# A helical minibinder on a winged helix protein

The surface that this minibinder covers on its target, a winged helix DNA-binding domain-containing protein, is mostly helical. Helices near the two ends of the target chain present leucine, alanine, methionine, isoleucine and valine, bordered by charged side chains. A short helix and its adjoining loop complete the site.

Target sequence: MDELLLSKIRLAIVAELLASQWASFSELQKSVGTTNGNLSAHLGKLVEHAYVEEEKSFVDRRPHSRYRLTPLGRERMIAHVRSLQMLLEKEPQP

Starting binder, with 65 residues and three helices: SEEEKFERVASTPEYKRLASEWFKAGRAVGRAERRPELVSEEELRRLKEEEERAFRRFVEYLANQ

Structure prediction before any mutation:
Amino acid sequence: MDELLLSKIRLAIVAELLASQWASFSELQKSVGTTNGNLSAHLGKLVEHAYVEEEKSFVDRRPHSRYRLTPLGRERMIAHVRSLQMLLEKEPQP
Amino acid sequence: SEEEKFERVASTPEYKRLASEWFKAGRAVGRAERRPELVSEEELRRLKEEEERAFRRFVEYLANQ
Repeated sequence: MDELLLSKIRLAIVAELLASQWASFSELQKSVGTTNGNLSAHLGKLVEHAYVEEEKSFVDRRPHSRYRLTPLGRERMIAHVRSLQMLLEKEPQP
Repeated sequence: SEEEKFERVASTPEYKRLASEWFKAGRAVGRAERRPELVSEEELRRLKEEEERAFRRFVEYLANQ
């Protein structure tokens, strides 16, 4: 069981990054919609476990971070979705 | 491959719409939980139920691809 993806907030972050190559912190905050501190904590866990890569830069002379899925993060998301898919297939109706 | 199929699915308008609906419902729950004095317990339960339904639609879409 993938403990990191059991969090709906972390799963939503990964789902957004799967659809986008890169997303900024502010873009993720807008789509996922949690507090900055909570988003930072969840992103930190994903980066620490190498599911997500953080790239720090400057835009208009302000600090700017953007995030993308690593190959590991993509593999783990796919595996998690397959686990959910298997649970749904075990509940077919007659 | 499974990875290529998943990348195609993630690029579809359907994936993006279902994810967006789930995220929107999640944001509504988050706002209510941060300011619980502004919502009734009944409204909070309704928001959480809506989030769960949006999540199930998203997962079911993926499961059928």

Every structure here is modeled, and every binding outcome is predicted from that model rather than measured. Each round makes replacements in the current lead, the best binder so far.

## Round 1: L62F

L62, in the binder's third helix, rests against target V81. With phenylalanine there, the design is predicted to bind more tightly and becomes the current lead. The ring keeps that contact and also reaches target L18 and M77, probably filling nonpolar space between the two target helices.

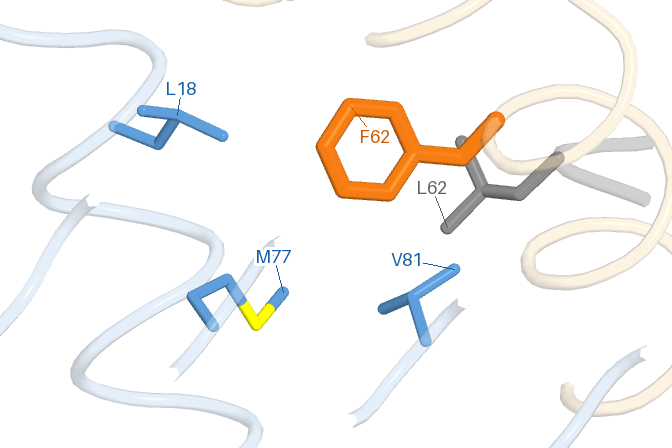
L62F beside target L18, M77 and V81, with the old side chain gray, the new one orange and target residues blue. Dashes in these pictures mark polar contacts in a single prediction; only those that persist from model to model count as bonds in the text.

## Round 2: A10K

A10, in the binder's first helix, sits against target L18 and A19. Lysine is strongly disfavored by the calculation, so alanine stays. No reliable binding arrangement emerges, perhaps because a long, charged side chain cannot fit where a methyl group meets nonpolar surface.

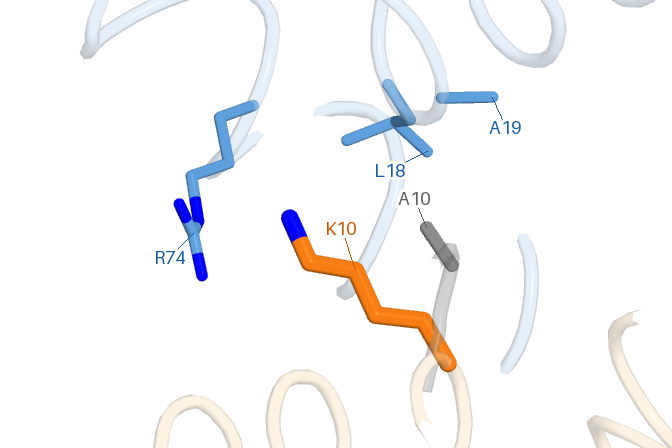
A10K beside target L18, A19 and R74.

## Round 3: R27L

From the binder's second helix, R27 hydrogen-bonds to the backbone of target S31 and lies along V32 and G33. Leucine is expected to reduce affinity sharply and is dropped. The variant cannot be placed on the target with confidence. Leucine is shorter and has no side-chain hydrogen-bond donor, so it probably cannot hold this edge of the site.

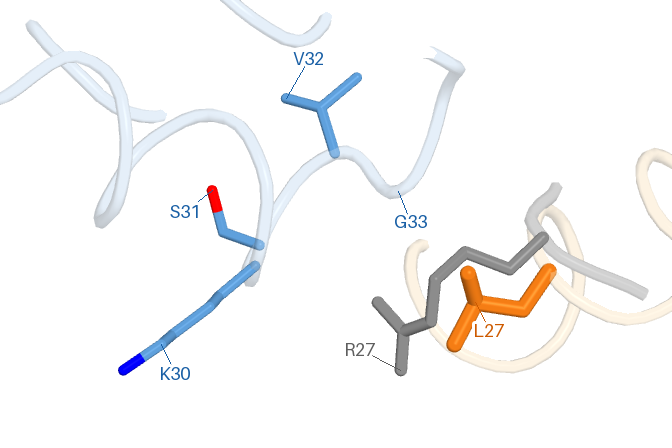
R27L, overlaid on the earlier design's pose, with target K30, S31, V32 and G33.

## Round 4: F6M and F62M

Binder F6, in the first helix, touches target I78 and R82, while binder F62 covers target L18, M77 and V81. The double replacement scores far above the current lead and takes its place. M6 meets target L18 and I78, M62 keeps only target M77 and V81, and binder N64 loses a hydrogen bond to target Q85. Flexible methionines may share this patch more comfortably than two rigid rings, but neither replacement can be credited alone.

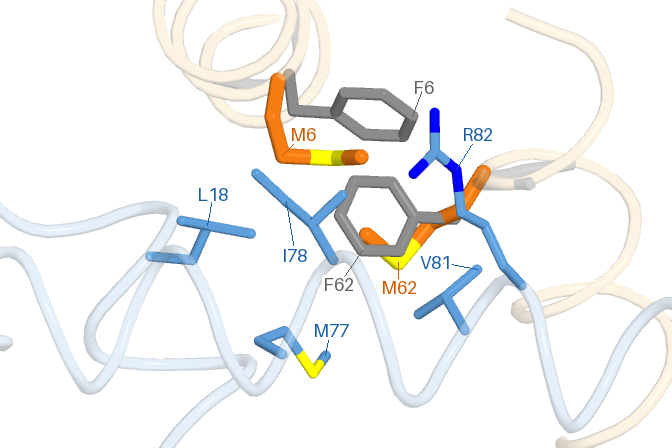
F62M and F6M among target L18, M77, I78, V81 and R82.

## Round 5: A10R and E52L

Binder A10 touches target L18, and E52, in the binder's third helix, forms a salt bridge with target K8. The variant is predicted to bind much more weakly, and neither replacement is kept. Its position on the target is uncertain. Arginine may crowd position 10 as lysine seems to, though removing the negative charge at position 52 could also contribute.

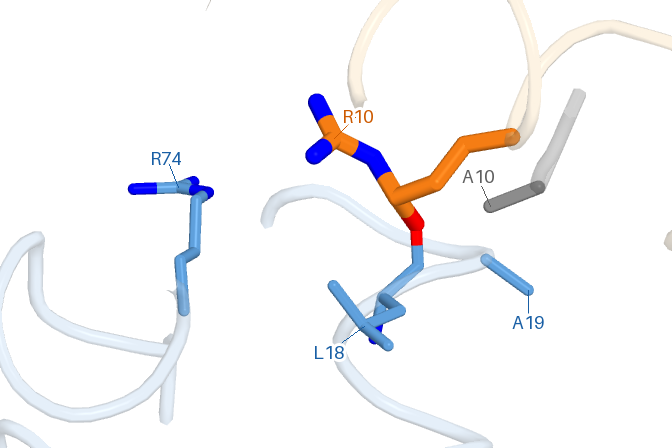
A10R beside target L18, A19 and R74.

## Round 6: S11K, E60S and M62F

In the binder, S11 has no stable target contact, E60 grazes target L88, and M62 rests on target M77 and V81. The combination is favored by the calculation, and all three replacements carry forward.

F62 again reaches target L18, which binder M6 gives up. K11 and S60 only brush target A19 and Q85, respectively, while binder A10, V59 and A63 gain packing. The ring's broader coverage is a plausible cause, although its effect is not isolated.

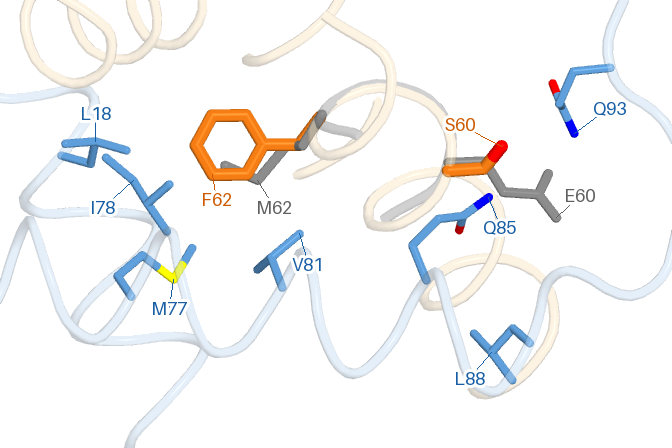
M62F and E60S with target L18, M77, I78, V81, Q85, L88 and Q93.

## Round 7: Y15R and R56E

Y15, in the binder's second helix, hydrogen-bonds to the backbone of target A15 and leans on A19. R56, in the third, lies against target L88. The pair scores far below the current lead and is set aside. The model yields no dependable complex. Loss of the tyrosine's ring and hydroxyl may be responsible, but the charge reversal at position 56 cannot be excluded.

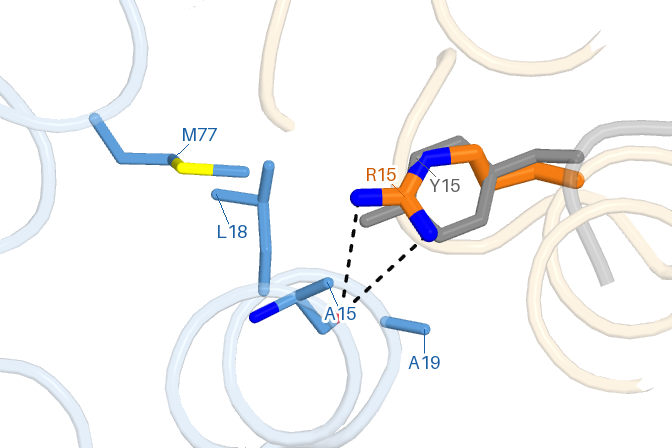
Y15R beside target A15, L18, A19 and M77.

## Round 8: R56H and F62M

Binder R56 contacts target L88, and binder F62 spans target L18, M77 and V81. Together the replacements are predicted to weaken binding, so the current lead stands. H56 still touches target L88, but M62 falls short of target L18, which binder M6 picks up. Binder F58, V59 and A63 also lose packing. This suggests that the ring fits better here, though histidine may share the cost.

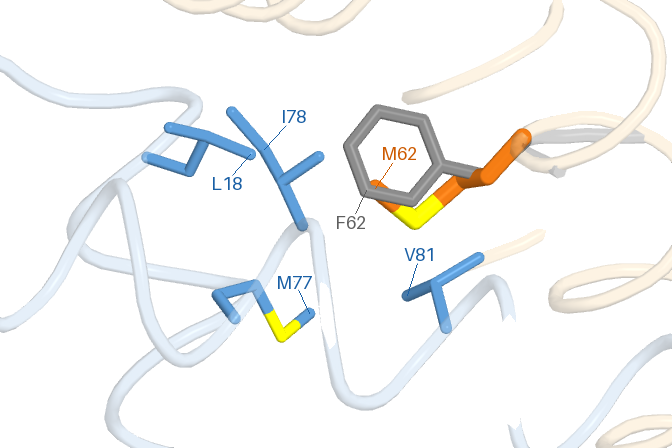
F62M among target L18, M77, I78 and V81.

## Round 9: G26L

G26, in the binder's second helix, makes no lasting contact with the target. Leucine is expected to enhance affinity and joins the current lead. It settles against target K8 and I9, while binder E51 gains a salt bridge with target K8 and binder F62 reaches target I78. Leucine likely fills an empty space, and it may also steady the helix, which glycine tends to loosen.

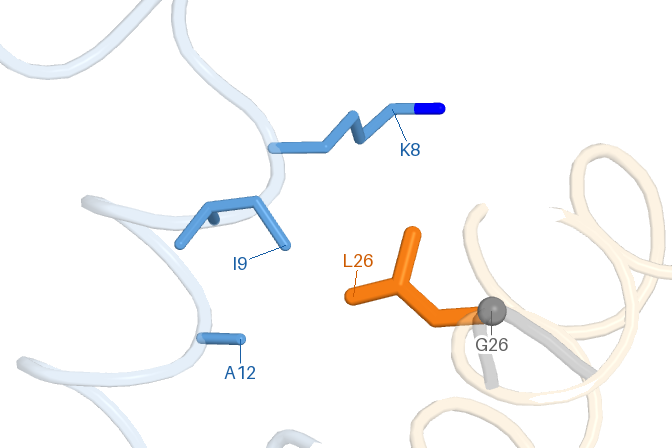
G26L beside target K8, I9 and A12.

## Round 10: E51Y

E51, in the binder's third helix, pairs its charge with target K8. Tyrosine scores about level with the current lead and is not adopted. The ring lies against that lysine, while binder E52 and F55 lose their contacts with it. New packing, including some by binder W22 and V59, may offset the lost salt bridges.

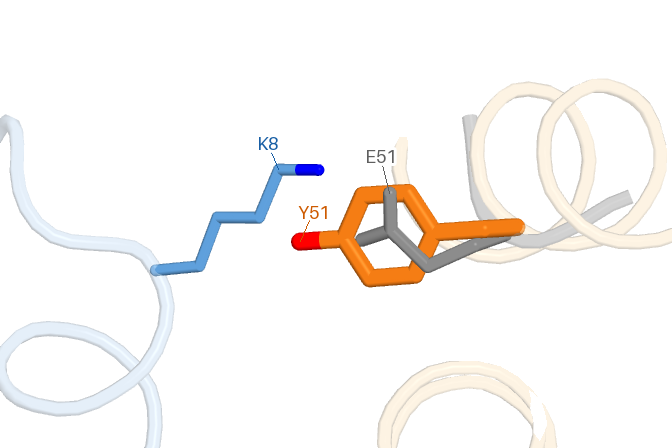
E51Y beside target K8.

## Round 11: R34Q and A63R

Binder R34 hydrogen-bonds to the backbone of target G33 and touches T35 in the same loop. Binder A63 nestles against target V81, R82 and Q85. The calculation strongly disfavors the pair, and both are discarded.

Q34 loses the hydrogen bond and only skims target T35. R63 keeps target Q85 and forms a salt bridge with target E89, but binder F58 and F62 lose contact with target M77. The new charge pair apparently cannot repay these losses, and either replacement could be responsible.

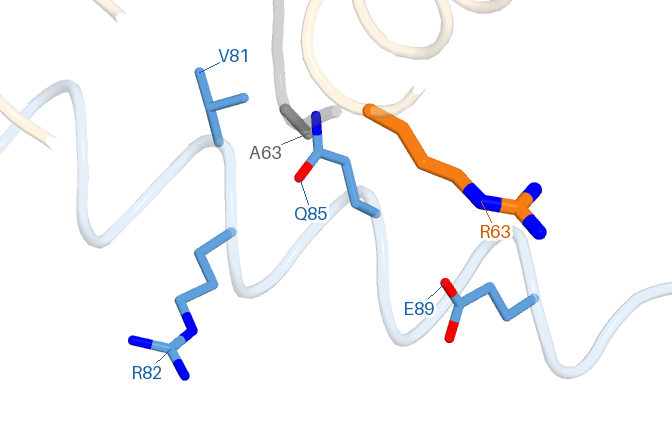
A63R beside target V81, R82, Q85 and E89.

## Round 12: A10Y

The methyl group of binder A10 meets target L18 and A19. With tyrosine, the design is predicted to bind more weakly, so alanine remains. The ring touches target L18 and R74, while binder E7 stops packing against target R74 and binder L26 loses target I9. Space here seems limited, although an uncharged ring costs less than lysine does.

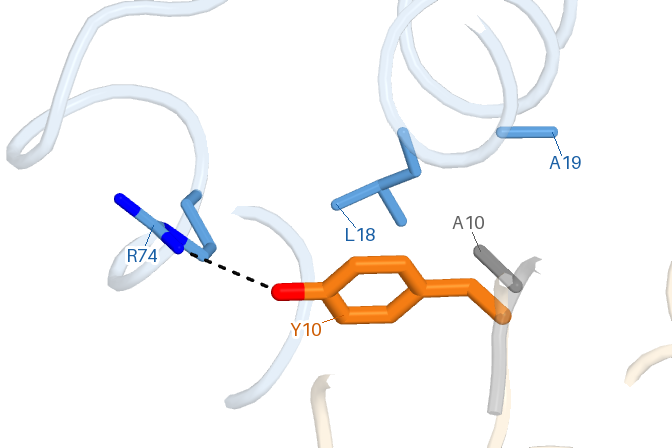
A10Y beside target L18, A19 and R74.

## Round 13: K11L

K11, in the binder's first helix, lightly brushes target A19 and Q21. Leucine leaves predicted binding essentially unchanged, and lysine is retained. L11 makes only glancing contact with target A19, so the position is probably too peripheral to reward a nonpolar group.

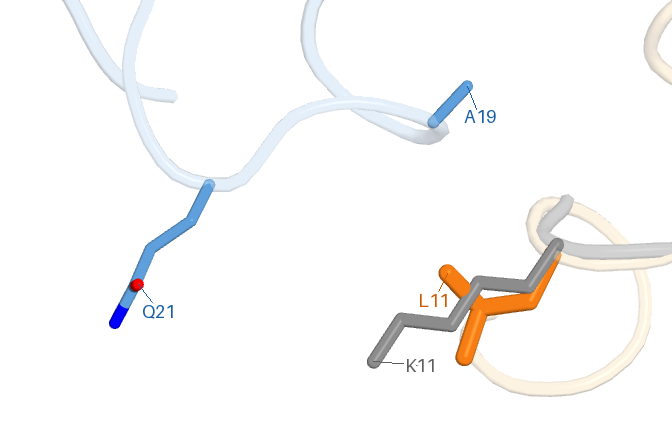
K11L beside target A19 and Q21.

## Round 14: W22L, F23R and R27E

Along the binder's second helix, W22 covers target L11 and A12, and F23 meets target A12, E16 and S31. Binder R27 hydrogen-bonds to the backbone of target S31. The triple replacement is expected to reduce affinity greatly and is not kept. No trustworthy arrangement is found. Removing two aromatic surfaces and a hydrogen-bond donor likely undermines this helix's fit, but the individual costs are unknown.

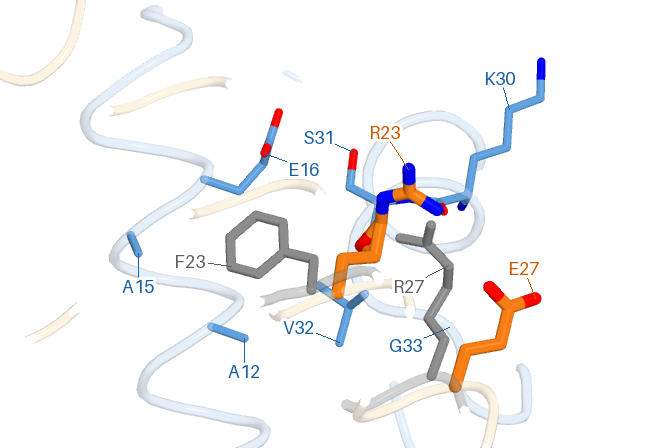
F23R and R27E with target A12, A15, E16, K30, S31, V32 and G33.

## Round 15: Y15L

Binder Y15 rests on target A19 and hydrogen-bonds to the backbone of target A15. Leucine scores far below tyrosine, which stays. The model cannot settle on a bound position, suggesting that nonpolar bulk alone does not substitute for the ring and its hydroxyl.

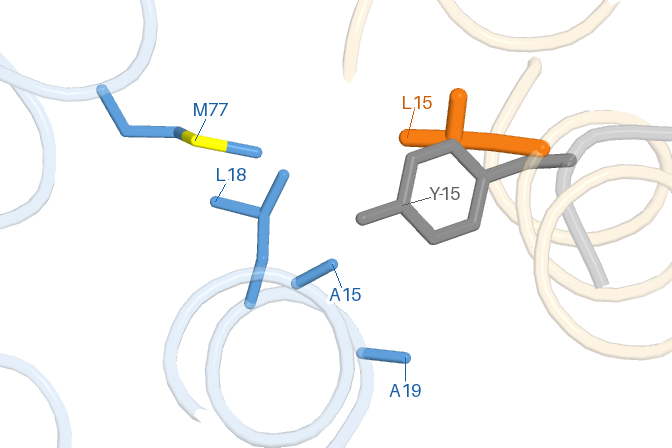
Y15L beside target A15, L18, A19 and M77.

## Round 16: R56A

Binder R56 lies against target L88 and Q93, near the end of the target chain. The calculation shows no clear preference, and the current lead is kept. Alanine makes no sustained contact, which implies that the arginine's packing at this rim contributes little.

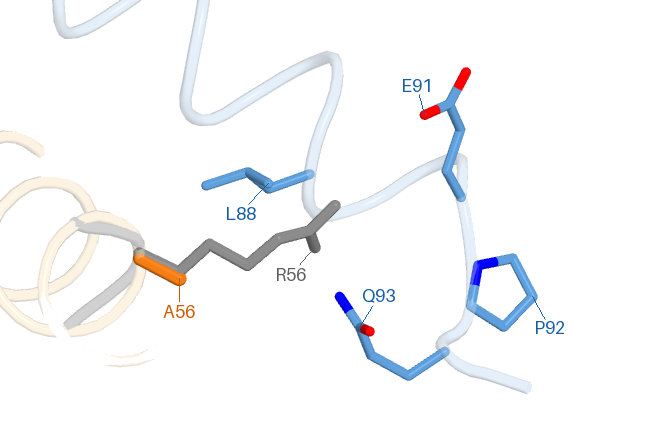
R56A beside target L88, E91, P92 and Q93.

## Round 17: Y15V

Valine replaces the binder tyrosine that engages the backbone of target A15 and the side chain of A19. This is predicted to weaken binding severely, so the current lead holds. V15 has no stable target contact, and binder F58 and F62 both lose target M77. Like arginine and leucine, valine probably cannot reproduce the way tyrosine's rigid ring positions a hydrogen-bond donor.

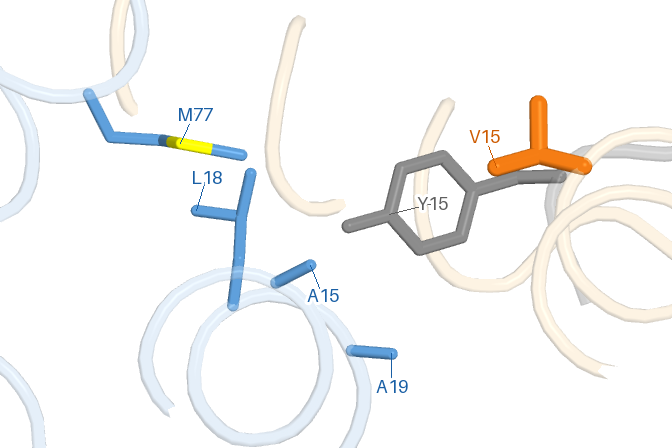
Y15V beside target A15, L18, A19 and M77.

## What this target wants from a binder

The best design comes from round 9. It carries F6M, S11K, G26L, E60S and L62F and is predicted to bind much more tightly than the start.

Final sequence: SEEEKMERVAKTPEYKRLASEWFKALRAVGRAERRPELVSEEELRRLKEEEERAFRRFVSYFANQ

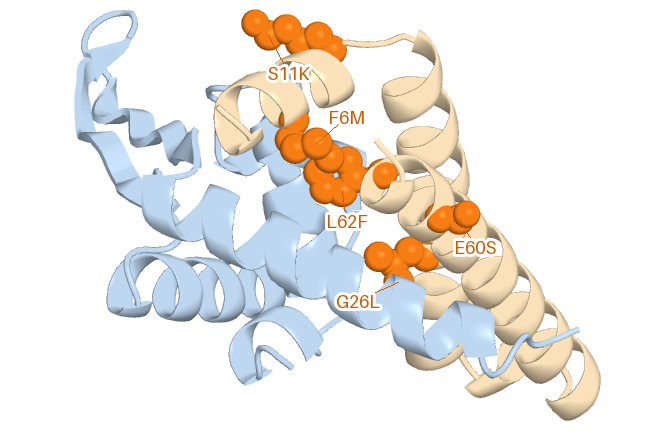
The final complex, with the target pale blue, the binder pale orange and side chains that differ from the start as orange spheres.

The predictions favor close nonpolar packing over target L18, M77, I78 and V81, supplied by phenylalanine at binder position 62 alongside methionine at 6, although F6M is never tested alone. They also favor leucine at 26, against target K8 and I9. Tyrosine at 15 and arginine at 27 appear to anchor the binder through hydrogen bonds to the target backbone, and position 10 does best with a small alanine.

Combined replacements give more tentative support for keeping binder W22, F23, R34, E52 and A63, while positions 11, 51 and 56 tolerate the single replacements tried. The calculations argue against bulky or positively charged side chains at 10, against losing the backbone hydrogen bonds, and against trading central packing for salt bridges at the rim.